The starting design is a nanobody that rests its three CDR loops and part of its framework against a purine catabolism PurC-like domain-containing protein from Pseudomonadota.

Target sequence: MPLRISDIVNLPELRTRIFAGSKGIHNTLSWAHVCELSDPTEWLGEGHLLMTTGIGIPKKPKVQAKYIERLSQAGLAGMMIGENMQAPEDLSALAEAAEKFNFPILMTEYGVPFASVTRAVYDAERQ

Starting nanobody: QVQLQESGGGLVQAGGSLRLSCVASGRGASLIEVVWFRQAPGKERKFVAAIYVDRTRYAESVKGRFTISRDNAKNTVHLQMNSLKPEDTAVYYCHSAGEYYPGAYWGKGTQVTVSS

Predicted complex (target, then binder):
Amino acid sequence: MPLRISDIVNLPELRTRIFAGSKGIHNTLSWAHVCELSDPTEWLGEGHLLMTTGIGIPKKPKVQAKYIERLSQAGLAGMMIGENMQAPEDLSALAEAAEKFNFPILMTEYGVPFASVTRAVYDAERQ
Amino acid sequence: QVQLQESGGGLVQAGGSLRLSCVASGRGASLIEVVWFRQAPGKERKFVAAIYVDRTRYAESVKGRFTISRDNAKNTVHLQMNSLKPEDTAVYYCHSAGEYYPGAYWGKGTQVTVSS
Repeated sequence: MPLRISDIVNLPELRTRIFAGSKGIHNTLSWAHVCELSDPTEWLGEGHLLMTTGIGIPKKPKVQAKYIERLSQAGLAGMMIGENMQAPEDLSALAEAAEKFNFPILMTEYGVPFASVTRAVYDAERQ
Repeated sequence: QVQLQESGGGLVQAGGSLRLSCVASGRGASLIEVVWFRQAPGKERKFVAAIYVDRTRYAESVKGRFTISRDNAKNTVHLQMNSLKPEDTAVYYCHSAGEYYPGAYWGKGTQVTVSS
């Protein structure tokens, strides 16, 4: 069965909510990867959930919009940001681009380890 | 907290081989996903290879020459680098998701220098 972004949101133990791009919650995903590079699409693509502390998210609004466009066009299933970590304070341009491209952006509560998300995706994919 | 340490770097002639290791420390640490990146002087970090459970992926520039593997008994990930070229010269980093705490971790890196 294909795993979807909405399945991650519906696992209570992952404490993950949708932040933006909710029209993309049915995007299928095959794996979750942590990456904090400025251009994750060098090695991530179709069906991948990008997990990040936010350190790779650009601070300038127009660059944030292009960042989301690039992820969406590479076929990523969505992205997940660890709350209260290293994301820019103002993510309004990021959210606006996510809505434009139907690219789901999730927020995961600080206390949830990224490896727990990776394991949940792996376990679900294997079934 | 999870701490990552790379080892196995060094100086080698072109055509030679090196075996890098990435070890995670901490109680119950698991290297479920490890990604190797490399950074040449003045350049951004670039993807080299990834392993997650039973799947592997490689940058096109290293396919057929590098092999990533996991030793679960030792909680260690290896990067076997064969047929090394001067362009492989870089600091090599392992990168993994946090096991007990949120976020992601980088090792401090190990230098690989390939002389012609």

Residues are numbered sequentially along each chain, not by an antibody scheme. Every structure here is a prediction, and every effect on binding is a computed judgment of the modelled interface, not a measurement.

The binder's framework covers the target's Leu37 and Trp43. CDR1 meets the target's strand residue His33, while CDR2 reaches Trp31, Trp43, Tyr122 and Glu125. CDR3 lies across the target's Val34, Met85, Tyr110 and the helical Phe114, Ala115 and Arg119.

What happens with leucine in place of Gly103, a CDR3 residue that grazes the target's Thr53, Met85 and Phe114? Predicted affinity is far lower. The leucine finds no stable contact, and the binder's Gly98 loses its backbone hydrogen bond to the target's Ala115. The loop may depend on glycine's small size or backbone freedom.

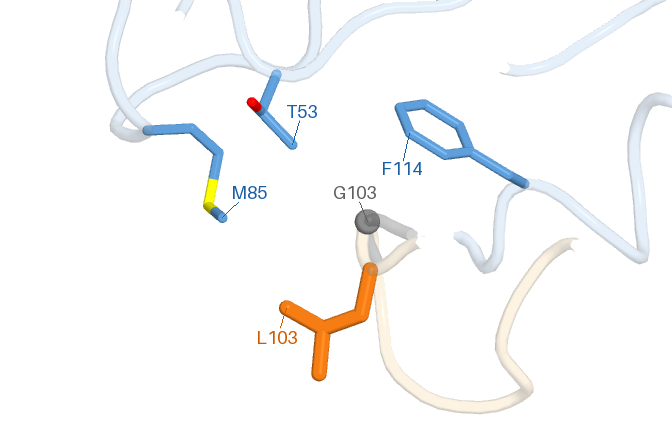
Leucine in place of Gly103, with the old residue gray, the new one orange and the target's Thr53, Met85 and Phe114 blue. Each close-up shows one of several predicted models, with close polar atoms joined by dashes; the text counts only contacts that most of the models share.

Glu33 in CDR1 lies against the target's His33 and hydrogen-bonds to it. How does proline in place of Glu33 fare? It is computed to be strongly unfavorable. Proline touches the target's His33 and Thr118 but cannot supply the hydrogen bond, and the binder's Glu44 loses its bond to the target's Ser38. Both the missing polar group and a constrained backbone could contribute.

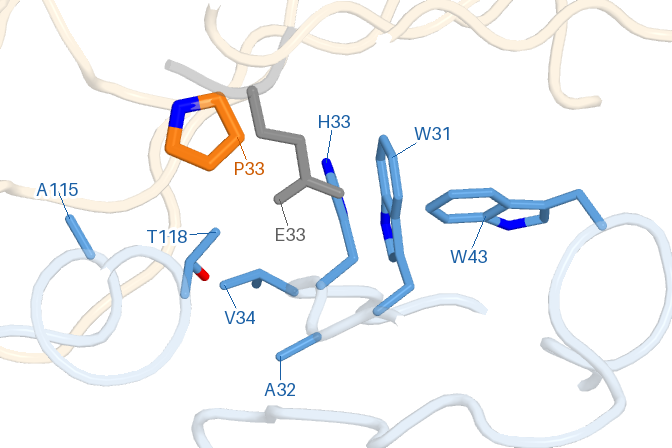
Proline in place of Glu33, near the target's Trp31, His33 and Thr118.

The binder's Tyr52 rests on the target's Trp31 and His33, and its Glu99 forms a salt bridge with Arg119. What follows from phenylalanine in place of Tyr52, tyrosine in place of Glu99 and phenylalanine in place of the lightly touching Gly103? The variant ranks far worse. Phe103 reaches the target's Met85, but Phe52 keeps only Trp31 and the salt bridge disappears. Lost charge pairing and the replaced glycine are both plausible causes.

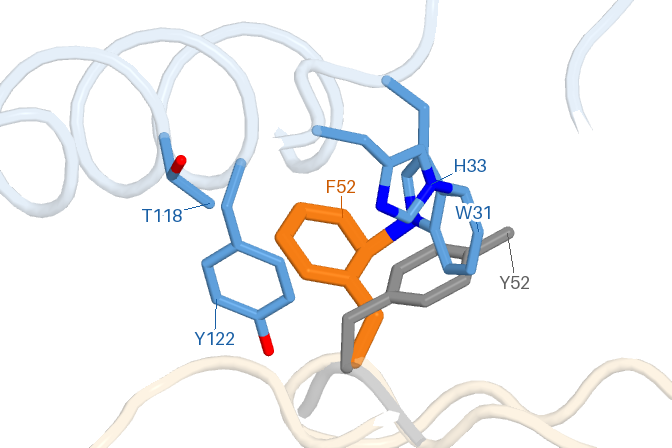
Phenylalanine in place of Tyr52, near the target's Trp31 and His33.

Val53 in CDR2 touches the target's Trp31 and Tyr122. What does phenylalanine in place of Val53 do? Predicted affinity is higher, and this variant becomes the working design. The ring keeps both partners and adds the target's Thr118, probably filling the space between strand and helix more fully. The binder's His95 also gains a hydrogen bond to the target's Glu36, though Gly98 loses its bond to Ala115.

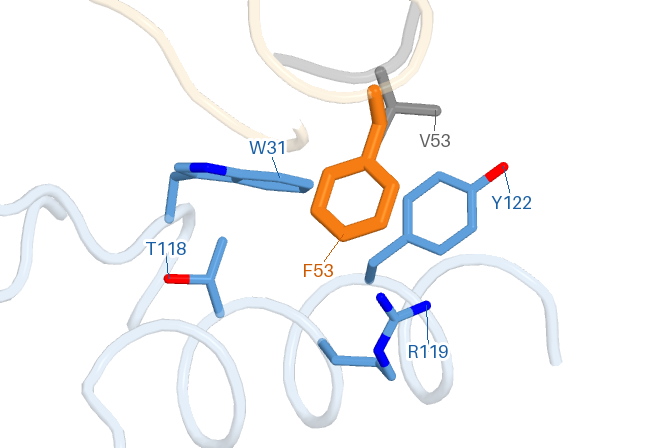
Phenylalanine in place of Val53, among the target's Trp31, Thr118, Arg119 and Tyr122.

Arg57 in CDR2 now hydrogen-bonds to the target's His33, His48 and the backbone of Trp43, and also leans on Trp43. What is the effect of tryptophan in place of Arg57? The mutation is predicted to be strongly deleterious. The tryptophan settles on the target's Trp31 without those bonds, while the binder's Phe53 loses Trp31 and Thr118. This spot seems to suit a flexible hydrogen-bond donor better than a bulky ring.

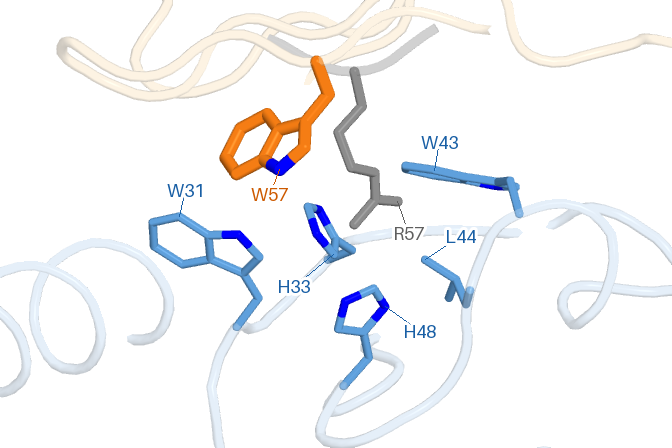
Tryptophan in place of Arg57, near the target's Trp31, His33, Trp43 and His48.

How about histidine in place of Tyr101, a CDR3 residue that only brushes the target's Pro113? The change is predicted to be neutral, and the working design keeps tyrosine. Histidine brushes the same proline, suggesting that neither ring contributes much.

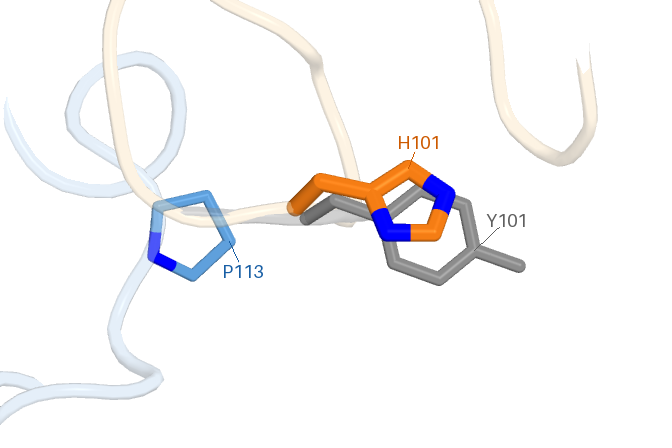
Histidine in place of Tyr101, beside the target's Pro113.

In CDR3, His95 contacts the target's Val34 and hydrogen-bonds to Glu36, while Tyr100 and Tyr101 skim Pro113. What comes of asparagine in place of His95, leucine in place of Tyr100 and glycine in place of Tyr101? Predicted affinity is lower. Asn95 hardly reaches Val34 and loses the bond to Glu36, while the other two remain peripheral. The shorter residue at 95 may be responsible, although glycine could also loosen the loop.

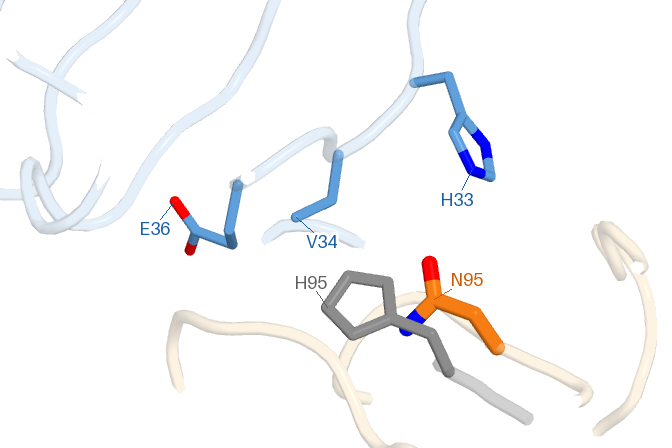
Asparagine in place of His95, near the target's Val34 and Glu36.

The binder's Tyr52 still rests on the target's Trp31 and His33, Phe53 spans Trp31, Thr118 and Tyr122, and Gly103 makes only glancing contact. How does a variant rank with phenylalanine in place of Tyr52, methionine in place of Phe53 and lysine in place of Gly103? It ranks far worse. Phe52 keeps both partners, but Met53 holds only Tyr122 and Lys103 adds no firm contact. Reduced packing at 53 and the loss of glycine may both matter.

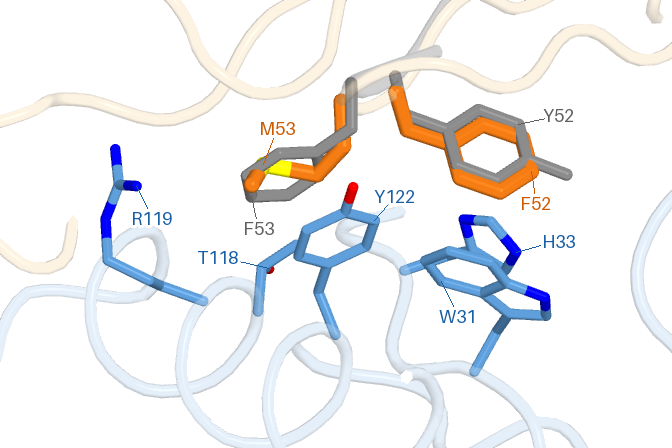
Methionine in place of Phe53 and phenylalanine in place of Tyr52, near the target's Trp31, His33, Thr118 and Tyr122.

Beyond the well-packed Phe53, the binder's Ala97 now only grazes the target's Val34, Phe114 and Ala115, and Tyr101 grazes Pro113. What results from lysine in place of Phe53, serine in place of Ala97 and glutamate in place of Tyr101? The combination is computed to be strongly unfavorable. Lys53 keeps Tyr122 and forms a salt bridge with the target's Glu125, but gives up Trp31 and Thr118. The other two still make little contact. The new charge pair apparently cannot offset what is lost.

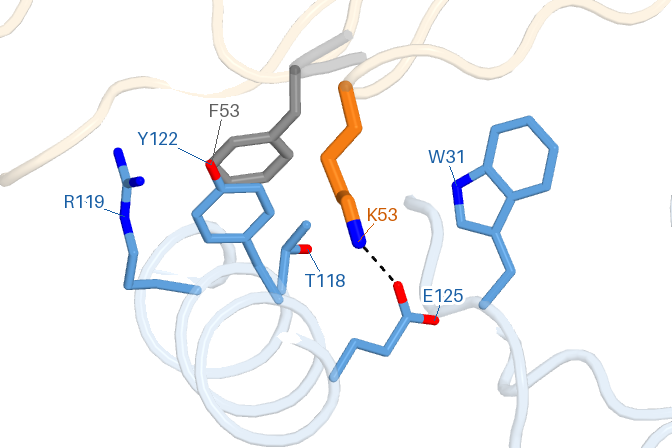
Lysine in place of Phe53, near the target's Trp31, Thr118, Tyr122 and Glu125.

The binder's Asp54 has no lasting target contact, Arg57 bonds to His33, His48 and Trp43, and Pro102 sits on the target's Tyr110 and Gly111. What happens with methionine in place of Asp54, tyrosine in place of Arg57 and valine in place of Pro102? The variant ranks far worse. It cannot be placed reliably on the target, so there are no contacts to explain the result.

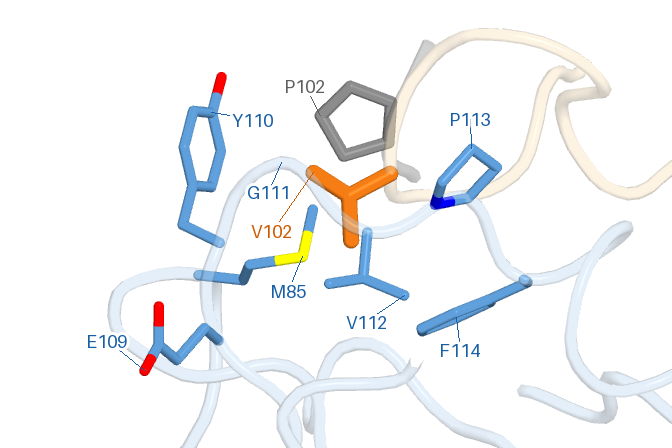
Valine in place of Pro102, near the target's Met85, Tyr110 and Gly111.

The binder's Phe53 lies between the target's Trp31 and helix, Arg57 holds Trp43 and the histidines, and Gly103 passes close to Met85. What about isoleucine in place of Phe53, leucine in place of Arg57 and leucine in place of Gly103? Predicted affinity is much lower. Leu103 meets Met85 this time, but Ile53 misses the target's Thr118 and Leu57 scarcely reaches Trp43. The lost hydrogen bonds at 57 are one likely cost among several.

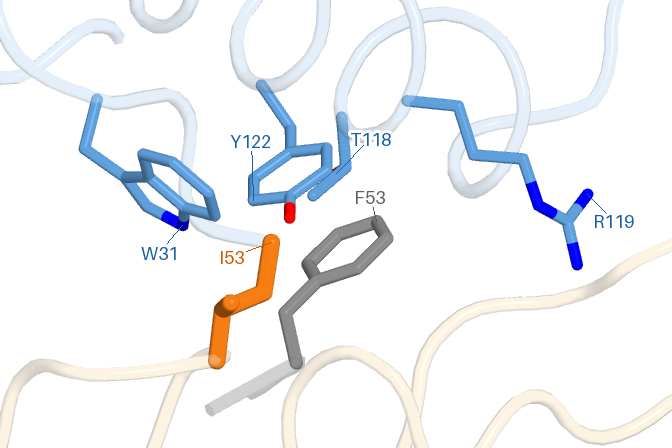
Isoleucine in place of Phe53, near the target's Trp31, Thr118 and Tyr122.

The binder's Phe53 and Pro102 are firmly seated, on the target's Trp31, Thr118 and Tyr122 and on Tyr110 and Gly111 respectively, while Ala97 sits lightly near Val34. What follows from serine in place of Phe53, leucine in place of Ala97 and tyrosine in place of Pro102? The set is predicted to be deleterious. Ser53 retains only Trp31, whereas Leu97 packs against the target's Val34, Ala115 and Thr118, and Tyr102 against Met85 and Tyr110. The added CDR3 packing may partly compensate for the missing ring at 53.

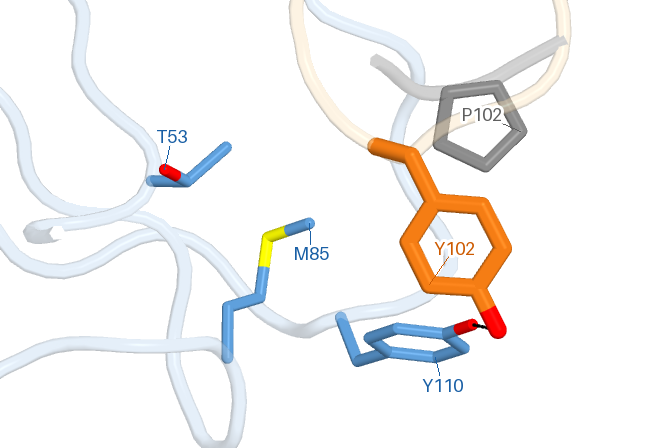
Tyrosine in place of Pro102, near the target's Thr53, Met85 and Tyr110, with the old binder overlaid on the new pose.

Arg57 bonds to the target's His33, His48 and Trp43 backbone, while the binder's Ala97 and Ala104 skim the area around Val34. How do lysine in place of Arg57, isoleucine in place of Ala97 and serine in place of Ala104 fare? Together they are computed to be favorable, and all three join the working design. Lys57 keeps only the Trp43 backbone bond, Ile97 packs against the target's Val34, Phe114 and Ala115, and Ser104 makes little contact. The binder's His95 loses its bond to Glu36. Filling the hydrophobic patch is a plausible benefit, though no mutation is isolated.

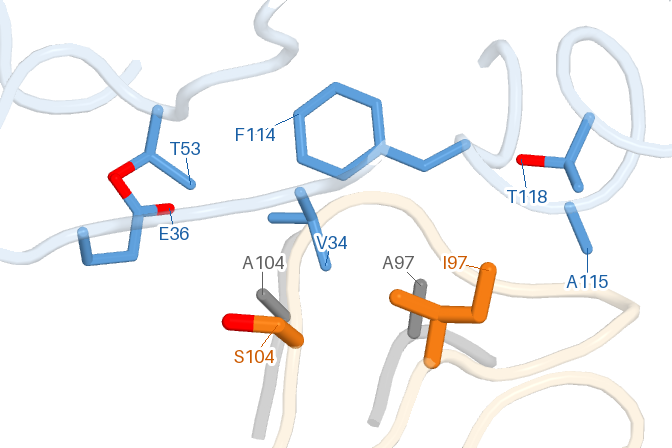
Isoleucine in place of Ala97 and serine in place of Ala104, near the target's Val34, Glu36, Phe114 and Ala115.

Ile32 in CDR1 now touches the target's Ala115, while in CDR3 Gly98 brushes Pro113 and Ala115 and Glu99 pairs with Arg119. What is the effect of valine in place of Ile32, aspartate in place of Gly98 and aspartate in place of Glu99? The variant ranks better and becomes the working design. Asp99 preserves the salt bridge, while Val32 and Asp98 make only faint contact. Elsewhere, the binder's Lys46 gains a salt bridge with the target's Glu42, and Ser104 a hydrogen bond to Glu36. These may help, but the contacts do not reveal which mutation matters.

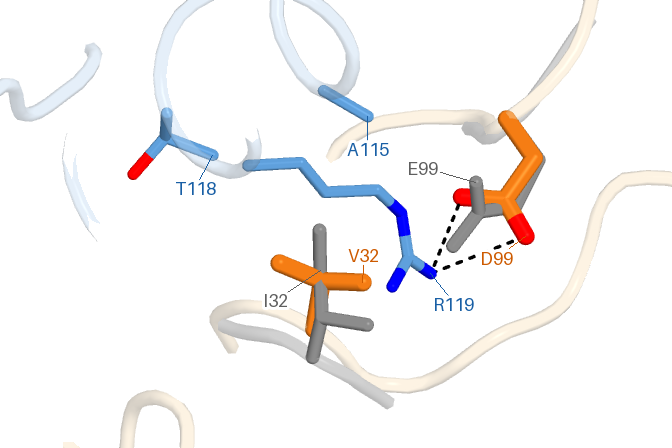
Aspartate in place of Glu99 and valine in place of Ile32, near the target's Ala115, Thr118 and Arg119.

The binder's Glu33 bonds to the target's His33, Ile97 covers Val34, Phe114 and Ala115, and Tyr100 skims Gly111 and Pro113. What comes of aspartate in place of Glu33, alanine in place of Ile97 and aspartate in place of Tyr100? Predicted affinity is far lower. Asp33 loses the hydrogen bond, Ala97 keeps only Ala115, and Asp100 stays peripheral. The side chains at 33 and 97 are probably too short for their partners.

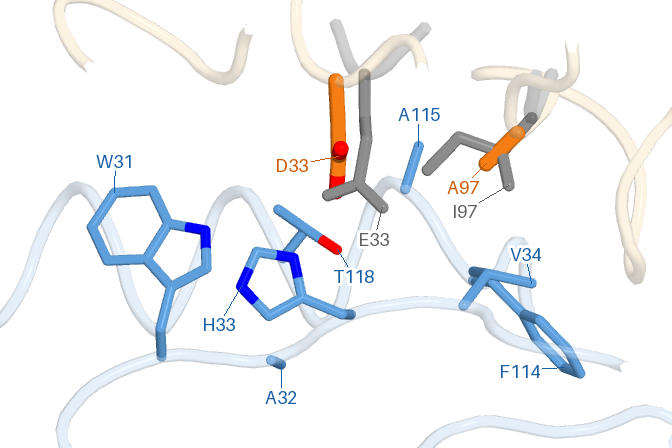
Aspartate in place of Glu33 and alanine in place of Ile97, near the target's His33, Val34, Phe114 and Ala115.

The binder's Phe53 now contacts the target's Trp31, Thr118, Arg119 and Tyr122. What does serine in place of Phe53 do alone? It is predicted to be strongly deleterious. Serine still touches Trp31 and Tyr122 but misses Thr118 and Arg119, and the binder's Ile97 loses the target's Phe114. This supports the idea that the site needs filling.

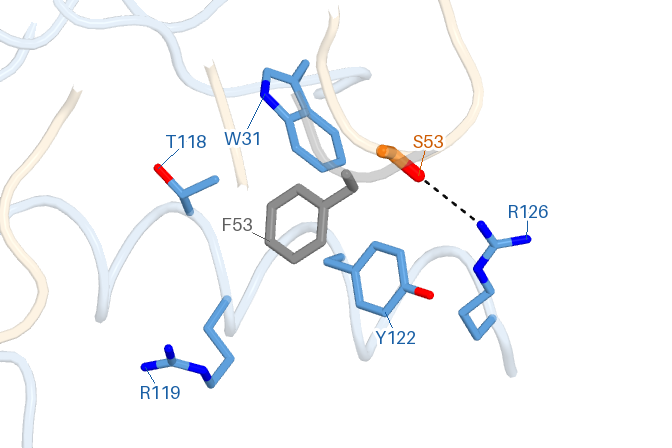
Serine in place of Phe53, among the target's Trp31, Thr118, Arg119 and Tyr122.

The best design overall carries Val32, Phe53, Lys57, Ile97, Asp98, Asp99 and Ser104. It ranks far better than the starting design, and its interface is predicted with confidence.

Its sequence: QVQLQESGGGLVQAGGSLRLSCVASGRGASLVEVVWFRQAPGKERKFVAAIYFDRTKYAESVKGRFTISRDNAKNTVHLQMNSLKPEDTAVYYCHSIDDYYPGSYWGKGTQVTVSS

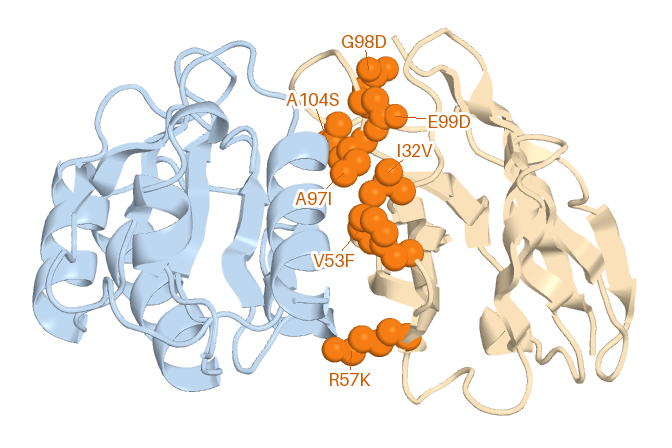
The final complex, with the target pale blue, the binder pale orange and side chains that differ from the start as orange spheres.

Against this target, the predictions most clearly favor a large aromatic ring at binder position 53, between the target's Trp31 and the helix bearing Thr118 and Tyr122. They also favor glutamate at 33 to reach His33, and lysine or arginine at 57 to bond with the Trp43 backbone. With evidence only from combined mutations, they lean toward a branched hydrophobic residue at 97 over Val34, Phe114 and Ala115, and an acid at 99 facing Arg119.

The best design also keeps Tyr52 on the target's Trp31 and His33, Arg55 paired with Glu125, His95 on Val34, Pro102 on Met85 and Tyr110, and framework contacts with Leu37, Ser38, Glu42 and Trp43. Binder position 101 tolerates histidine but gains nothing from it. The predictions argue against small or non-aromatic residues at 53, proline and perhaps aspartate at 33, aromatic or aliphatic residues at 57, and bulky replacements for Gly103.